# Designing a nanobody against a Flavobacteriaceae macro domain protein

The target is a macro domain-containing protein from Flavobacteriaceae. The site combines strand residues, neighboring helices and several loops.

Target sequence: MFKQTVASQNETLKKENMLPRGSALITTSGKLAKSGIYAIINAATGSMTKSGSLFEPTKDSLTQSIINSFKLLDANSYNKIAVPYICGGIFKTRMGVTNEQLAKLIIDVCFKANPDASKFVLVMIDYHIYKIFETILIKDYPKIDTKAILKQGSVTDFNIHKCNTIMNASNMEVLFGDGLAGAIGSATGDKVTINNQALAEIKTFWK

Starting nanobody: EVQLVESGGGLVQAGGSLRLSCVASGITISKHFMAWYRQPPGNERDWVATIFKRLTDYADSVKGRFTVSRDNAKNTLYLQMNSLEPEDTATYYCWDYNNKIWGQGTLVTVSS

Numbering runs sequentially along each chain, with no antibody scheme. All structures and effects here come from prediction, not measurement.

Initially, the binder's CDR1 rests on the target strands around Ile26 and Ala39, CDR2 reaches the helix carrying Gln197 and Glu201, and CDR3 meets the loop around Tyr78. Mutations always refer to the binder, and each mutant is built on and compared with the best design so far.

## The helix and loop flanks

The mutant with Asp57Tyr, Asn98Ser and Asn99Phe is classed as affinity-enhancing in the prediction. Asp57 hydrogen-bonds to target Thr28 and Gly30. Tyr57 packs on both, extends to target Thr193 and Ile194, and hydrogen-bonds to Asp190. Ser98 trades bonds with target Asp74 and Asn79 for packing on Ser77, while Phe99 only grazes Tyr78. The tyrosine's reach plausibly helps, though it isn't isolated. All three carry forward.

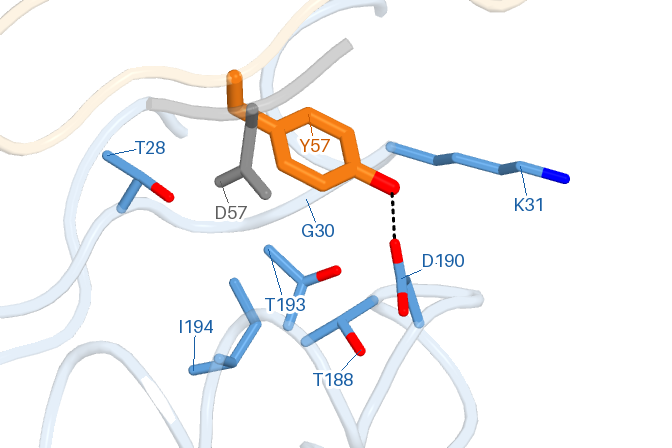
Asp57Tyr, with the old side chain gray, the new one orange, and target residues including Thr28, Asp190 and Ile194 blue. Throughout, dashed lines are the polar contacts of just the one model drawn; a bond that most other predictions lack is treated as absent in the text.

With Leu55Asp, Thr56Glu and Lys100Arg, the binder is predicted to bind much more weakly. No reliable pose emerges. Previously, Leu55 packs against target Thr27, Gln197 and Glu201, the Thr56 backbone bonds to Gln197, and Lys100 touches Tyr78 and Asn164. Two new carboxylates near target Glu201 could be repelled.

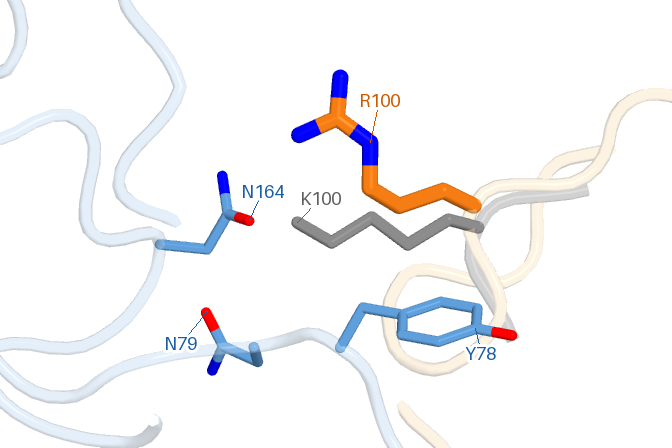
Lys100Arg, overlaid on the earlier pose, with target Tyr78, Asn79 and Asn164.

## The central patch and its edges

Here Phe33Ile sharply lowers predicted binding. Phe33 covers target Ile26, Thr28, Tyr38 and Ala39, whereas the mutant cannot be placed with confidence. This single change suggests that hydrophobicity is not enough and the patch needs a broad ring.

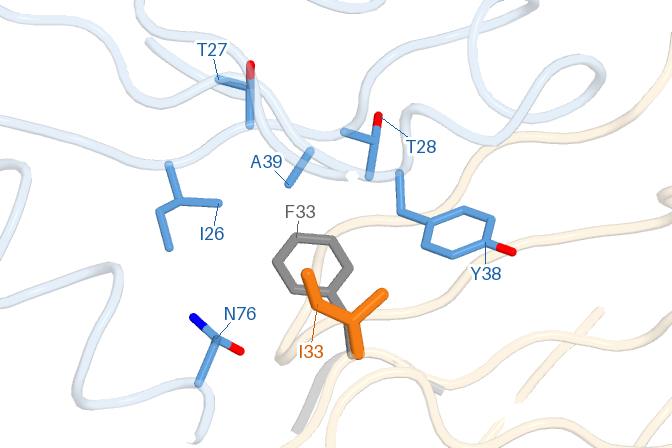
Phe33Ile near target Ile26, Thr28, Tyr38 and Ala39.

With Arg54Gly and Tyr97Ser, modelled binding weakens greatly. Glycine gives up arginine's salt bridge to target Glu201 and hydrogen bonds to Ala200 and Thr204. Ser97 still touches target Tyr38, which also gains bonds from binder Tyr37 and Trp95. The lost helix anchor is the likelier cause, though serine also offers less packing surface.

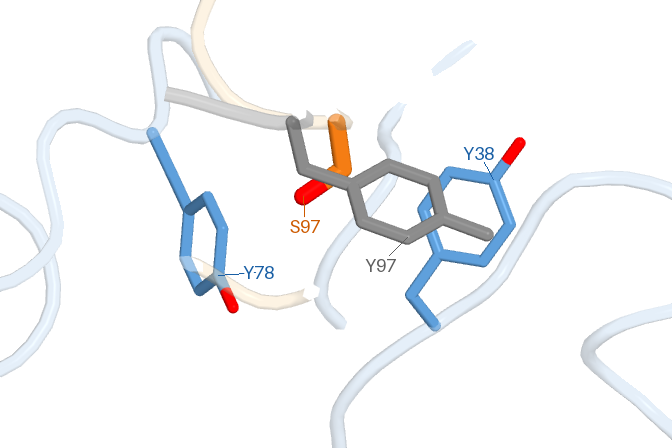
Tyr97Ser beside target Tyr38 and Tyr78.

Against the best design so far, Phe52Leu likely ties on predicted binding. Phe52 touches only target Ile26, and leucine adds Thr28 and Ala39. However, binder Phe33 loses those two residues and Tyr38, so the packing seems merely redistributed. Phe52 stays for now.

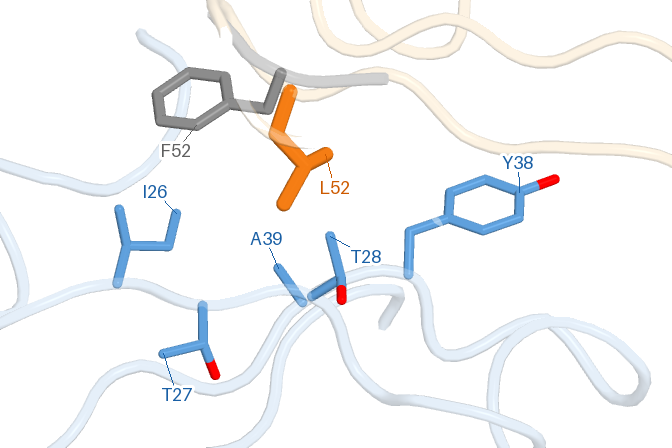
Phe52Leu with target Ile26, Thr28 and Ala39.

Combining Leu55Gln, Tyr57Val and Ser98Asn seems to diminish predicted affinity severely. Gln55 gains a bond to the target Thr28 backbone but leaves Glu201. Val57 keeps target Thr28 and Gly30 yet falls short of Asp190, Thr193 and Ile194, and Asn98 merely brushes the loop around Ser77. Reduced coverage of the helix may explain the drop.

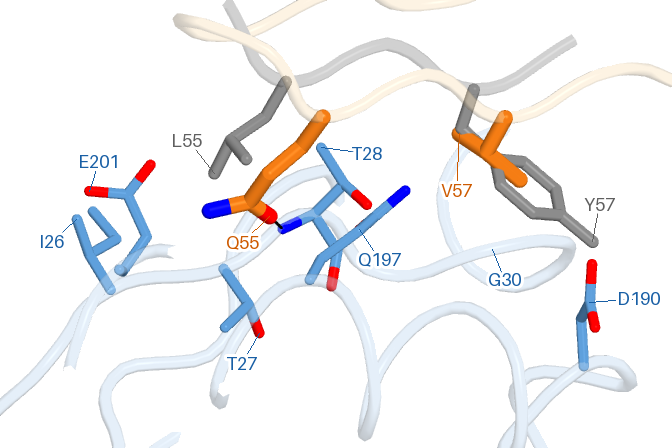
Tyr57Val and Leu55Gln with target Thr28, Asp190, Gln197 and Glu201.

## Around target Tyr38

The Tyr97Ile mutant is classed as affinity-enhancing by the prediction. Isoleucine retains the packing on target Tyr38 and adds Asn164. Binder Tyr37 and Thr50 also engage Tyr38, suggesting that a compact, branched side chain lets its neighbors settle around that ring. Ile97 is kept.

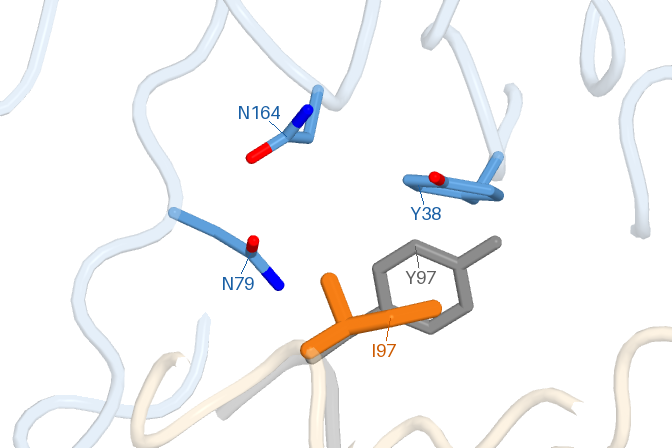
Tyr97Ile with target Tyr38, Asn79 and Asn164.

With Phe33Trp and Thr50Trp, the binder is expected to bind more strongly. Trp33 holds target Ile26 and Ala39, leaves Tyr38, and spreads to Asn79, Asn164 and Thr165. Where Thr50 touches only target Tyr38, Trp50 adds Thr28, Ala39 and a bond to the Tyr38 backbone. The larger rings probably cover the patch more fully, and both are retained.

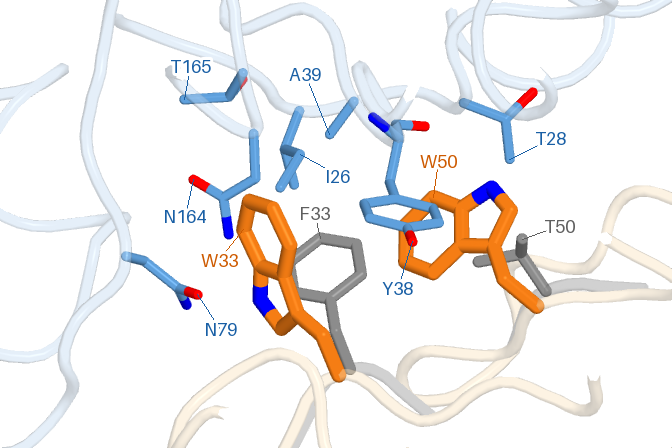
Phe33Trp and Thr50Trp with target Ile26, Tyr38, Ala39 and Thr165.

## CDR2 along the strands and helix

Here Leu55Phe, Tyr57Ser and Phe99Asn lower computed binding drastically. The complex has no dependable pose. Serine is probably too short to replace tyrosine at target Asp190 and Thr193, while phenylalanine may crowd leucine's place between Ile26, Thr27 and Gln197. The Phe99 ring that rests on target Ser77 is also gone, so the cause is uncertain.

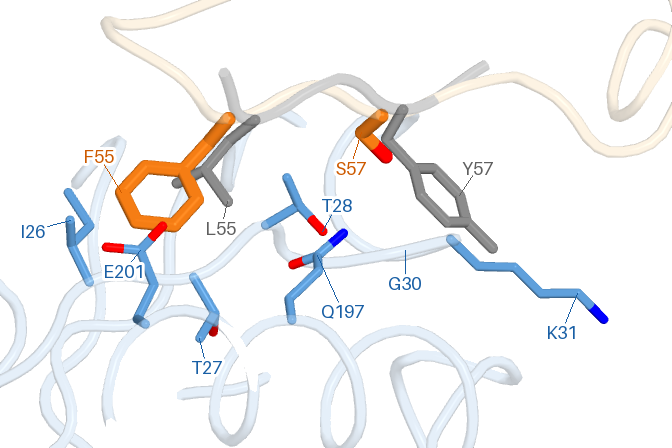
Leu55Phe and Tyr57Ser with target Ile26, Thr28, Gln197 and Glu201.

With Phe52Ile and Leu55Tyr, predicted binding weakens substantially. Position 52 shifts from target Ile26 to Tyr38. Tyr55 hydrogen-bonds to target Glu201 but abandons Ile26 and Thr27, and the salt bridge from binder Asp46 to target Lys34 disappears. The new bond apparently cannot make up for these losses.

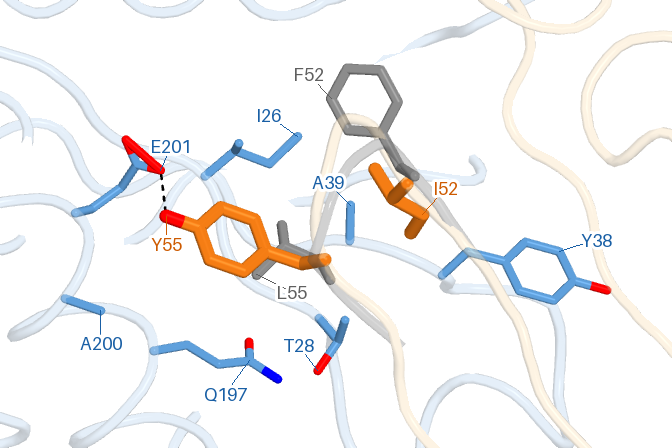
Leu55Tyr and Phe52Ile with target Ile26, Tyr38, Gln197 and Glu201.

Against the best design so far, Ile29Phe with Trp50Thr and Phe52Leu likely wins on predicted binding. Restored Thr50 touches only target Tyr38, while Leu52 keeps Ile26 and takes over Thr28 and Ala39. Binder Leu55 and Tyr57 regain target Glu201 and Ile194, respectively. Position 29 has no stable contact either way. Leucine, neutral earlier, may fit better alongside Trp33, though its share is unresolved. All three carry forward.

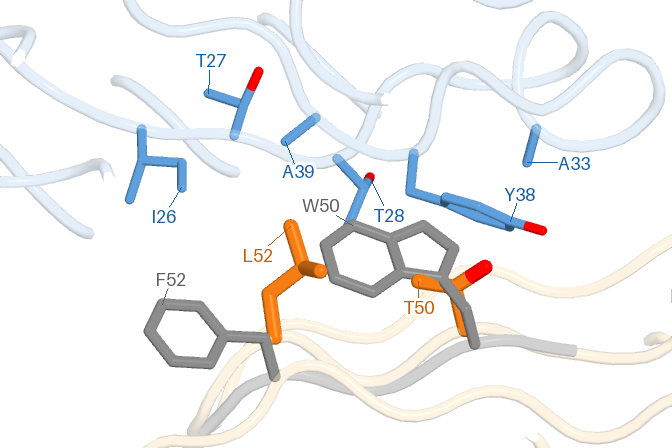
Trp50Thr and Phe52Leu with target Ile26, Thr28, Tyr38 and Ala39.

## Polar contacts of CDR2 and CDR3

Together, Arg54Phe, Tyr57Phe and Phe99Leu seem to diminish modelled affinity greatly. No convincing pose results. The phenylalanines lack the charge that pairs with target Glu201 and the hydroxyl that bonds to Asp190, and Leu99 replaces the ring on Ser77. Losing both polar anchors is a plausible explanation.

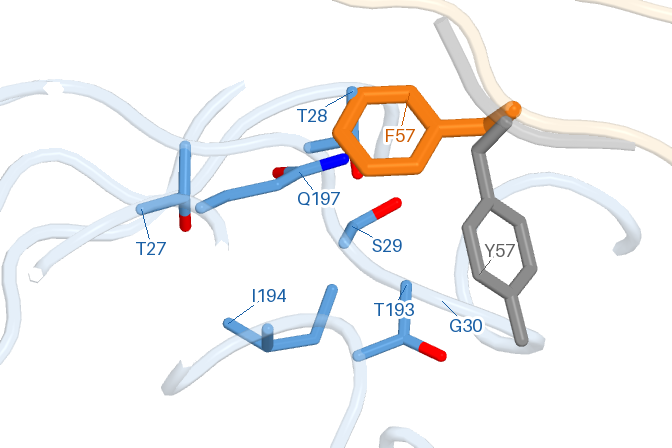
Tyr57Phe, overlaid on the earlier pose, with target Thr28, Gly30, Thr193 and Ile194.

The Tyr57Asn and Ser98Arg mutant is classed as affinity-reducing in the prediction. Asn57 bonds to the target Gly30 backbone but no longer reaches Asp190, Thr193 or Ile194. Arg98 packs on target Tyr78, giving up serine's bonds to that residue's backbone and Asn79. Both flanks appear to loosen.

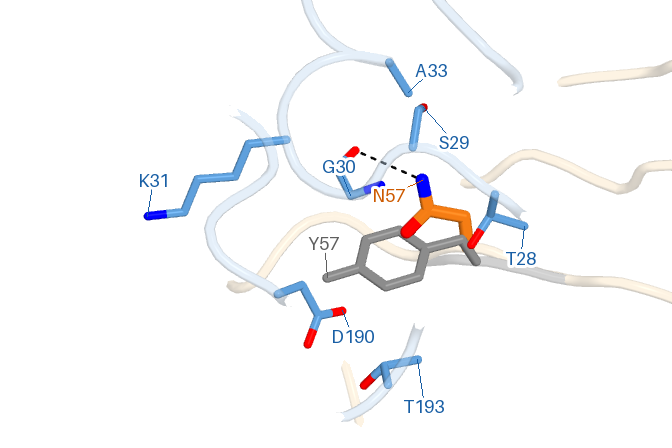
Tyr57Asn with target Thr28, Gly30, Asp190 and Thr193.

With Arg54Phe, Tyr57Lys and Ile97Val, the binder is predicted to bind far more weakly. Its placement becomes uncertain. Lysine could in principle pair with target Asp190, but lacks tyrosine's flat packing face. The bridge to target Glu201 is removed again, and valine offers less surface to Tyr38 and Asn164. Any of these could contribute.

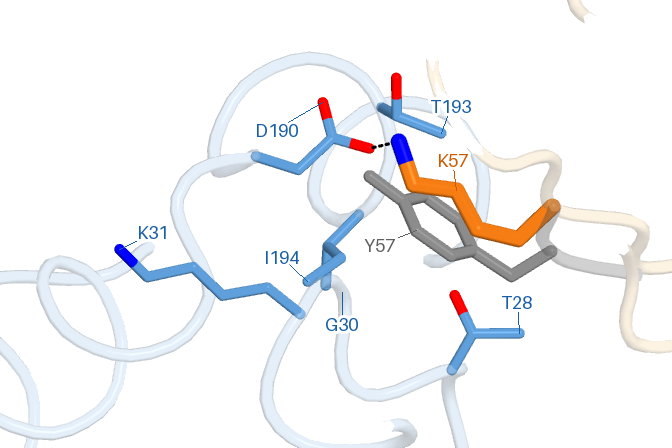
Tyr57Lys with target Thr28, Lys31, Asp190 and Ile194.

Here Trp95Asp and Phe99Lys lower expected binding. Trp95 hydrogen-bonds to target Tyr38, which the shorter aspartate scarcely reaches. Lys99 swaps packing on target Ser77 for Tyr78 and a bond to the Asn76 backbone, apparently too little to compensate.

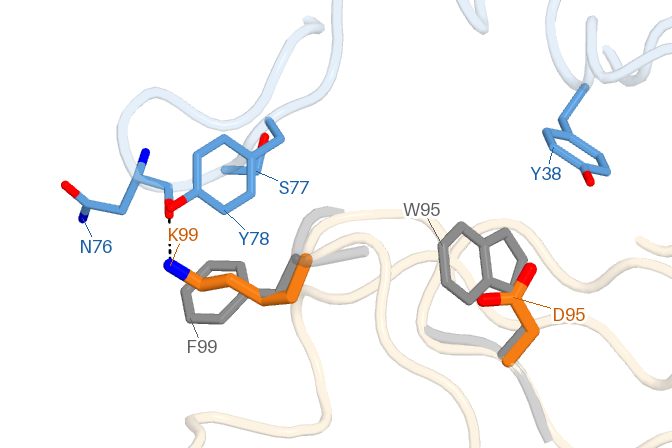
Phe99Lys and Trp95Asp with target Tyr38, Asn76, Ser77 and Tyr78.

## What this target wants

The best design overall carries Ile29Phe, Phe33Trp, Phe52Leu, Asp57Tyr, Tyr97Ile, Asn98Ser and Asn99Phe. It has a confidently modelled interface and is predicted to bind far better than the starting nanobody.

Final sequence: EVQLVESGGGLVQAGGSLRLSCVASGITFSKHWMAWYRQPPGNERDWVATILKRLTYYADSVKGRFTVSRDNAKNTLYLQMNSLEPEDTATYYCWDISFKIWGQGTLVTVSS

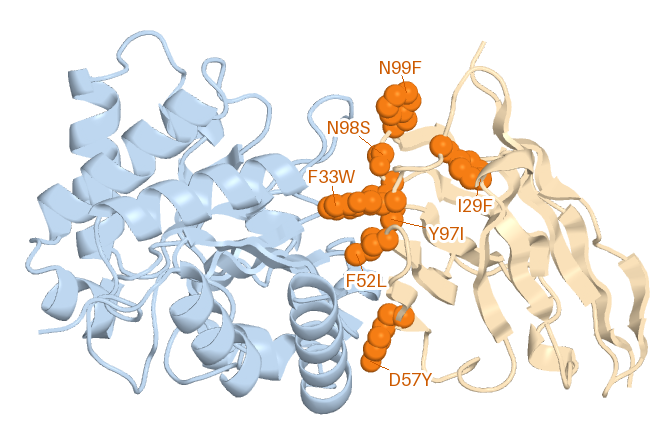
The final complex, with the target pale blue, the binder pale orange, and side chains that differ from the start as orange spheres.

At the center, the predictions favor a large aromatic at binder position 33 and leucine at 52 over target Ile26 and Ala39. Binder Tyr37, Thr50, Trp95 and Ile97 surround target Tyr38. The clearest single-mutation lessons are to keep a ring at 33 and to prefer isoleucine over tyrosine at 97.

Along the helix, they favor binder Arg54 opposite target Glu201, Leu55 between Thr27 and Gln197, and Tyr57, which combines broad packing with a bond to Asp190. On the loop side, the small Ser98 bonds to target Tyr78 and Asn79, and Phe99 rests on Ser77. Framework Asp46, Asp60 and Lys63 pair with target Lys34, Lys31 and Asp190, respectively, though they are never varied.

The predictions argue against removing the charge at 54, using polar or aromatic residues at 55, replacing Tyr57, or putting aspartate at 95. Those cautions come from combined mutations, so each is an inference.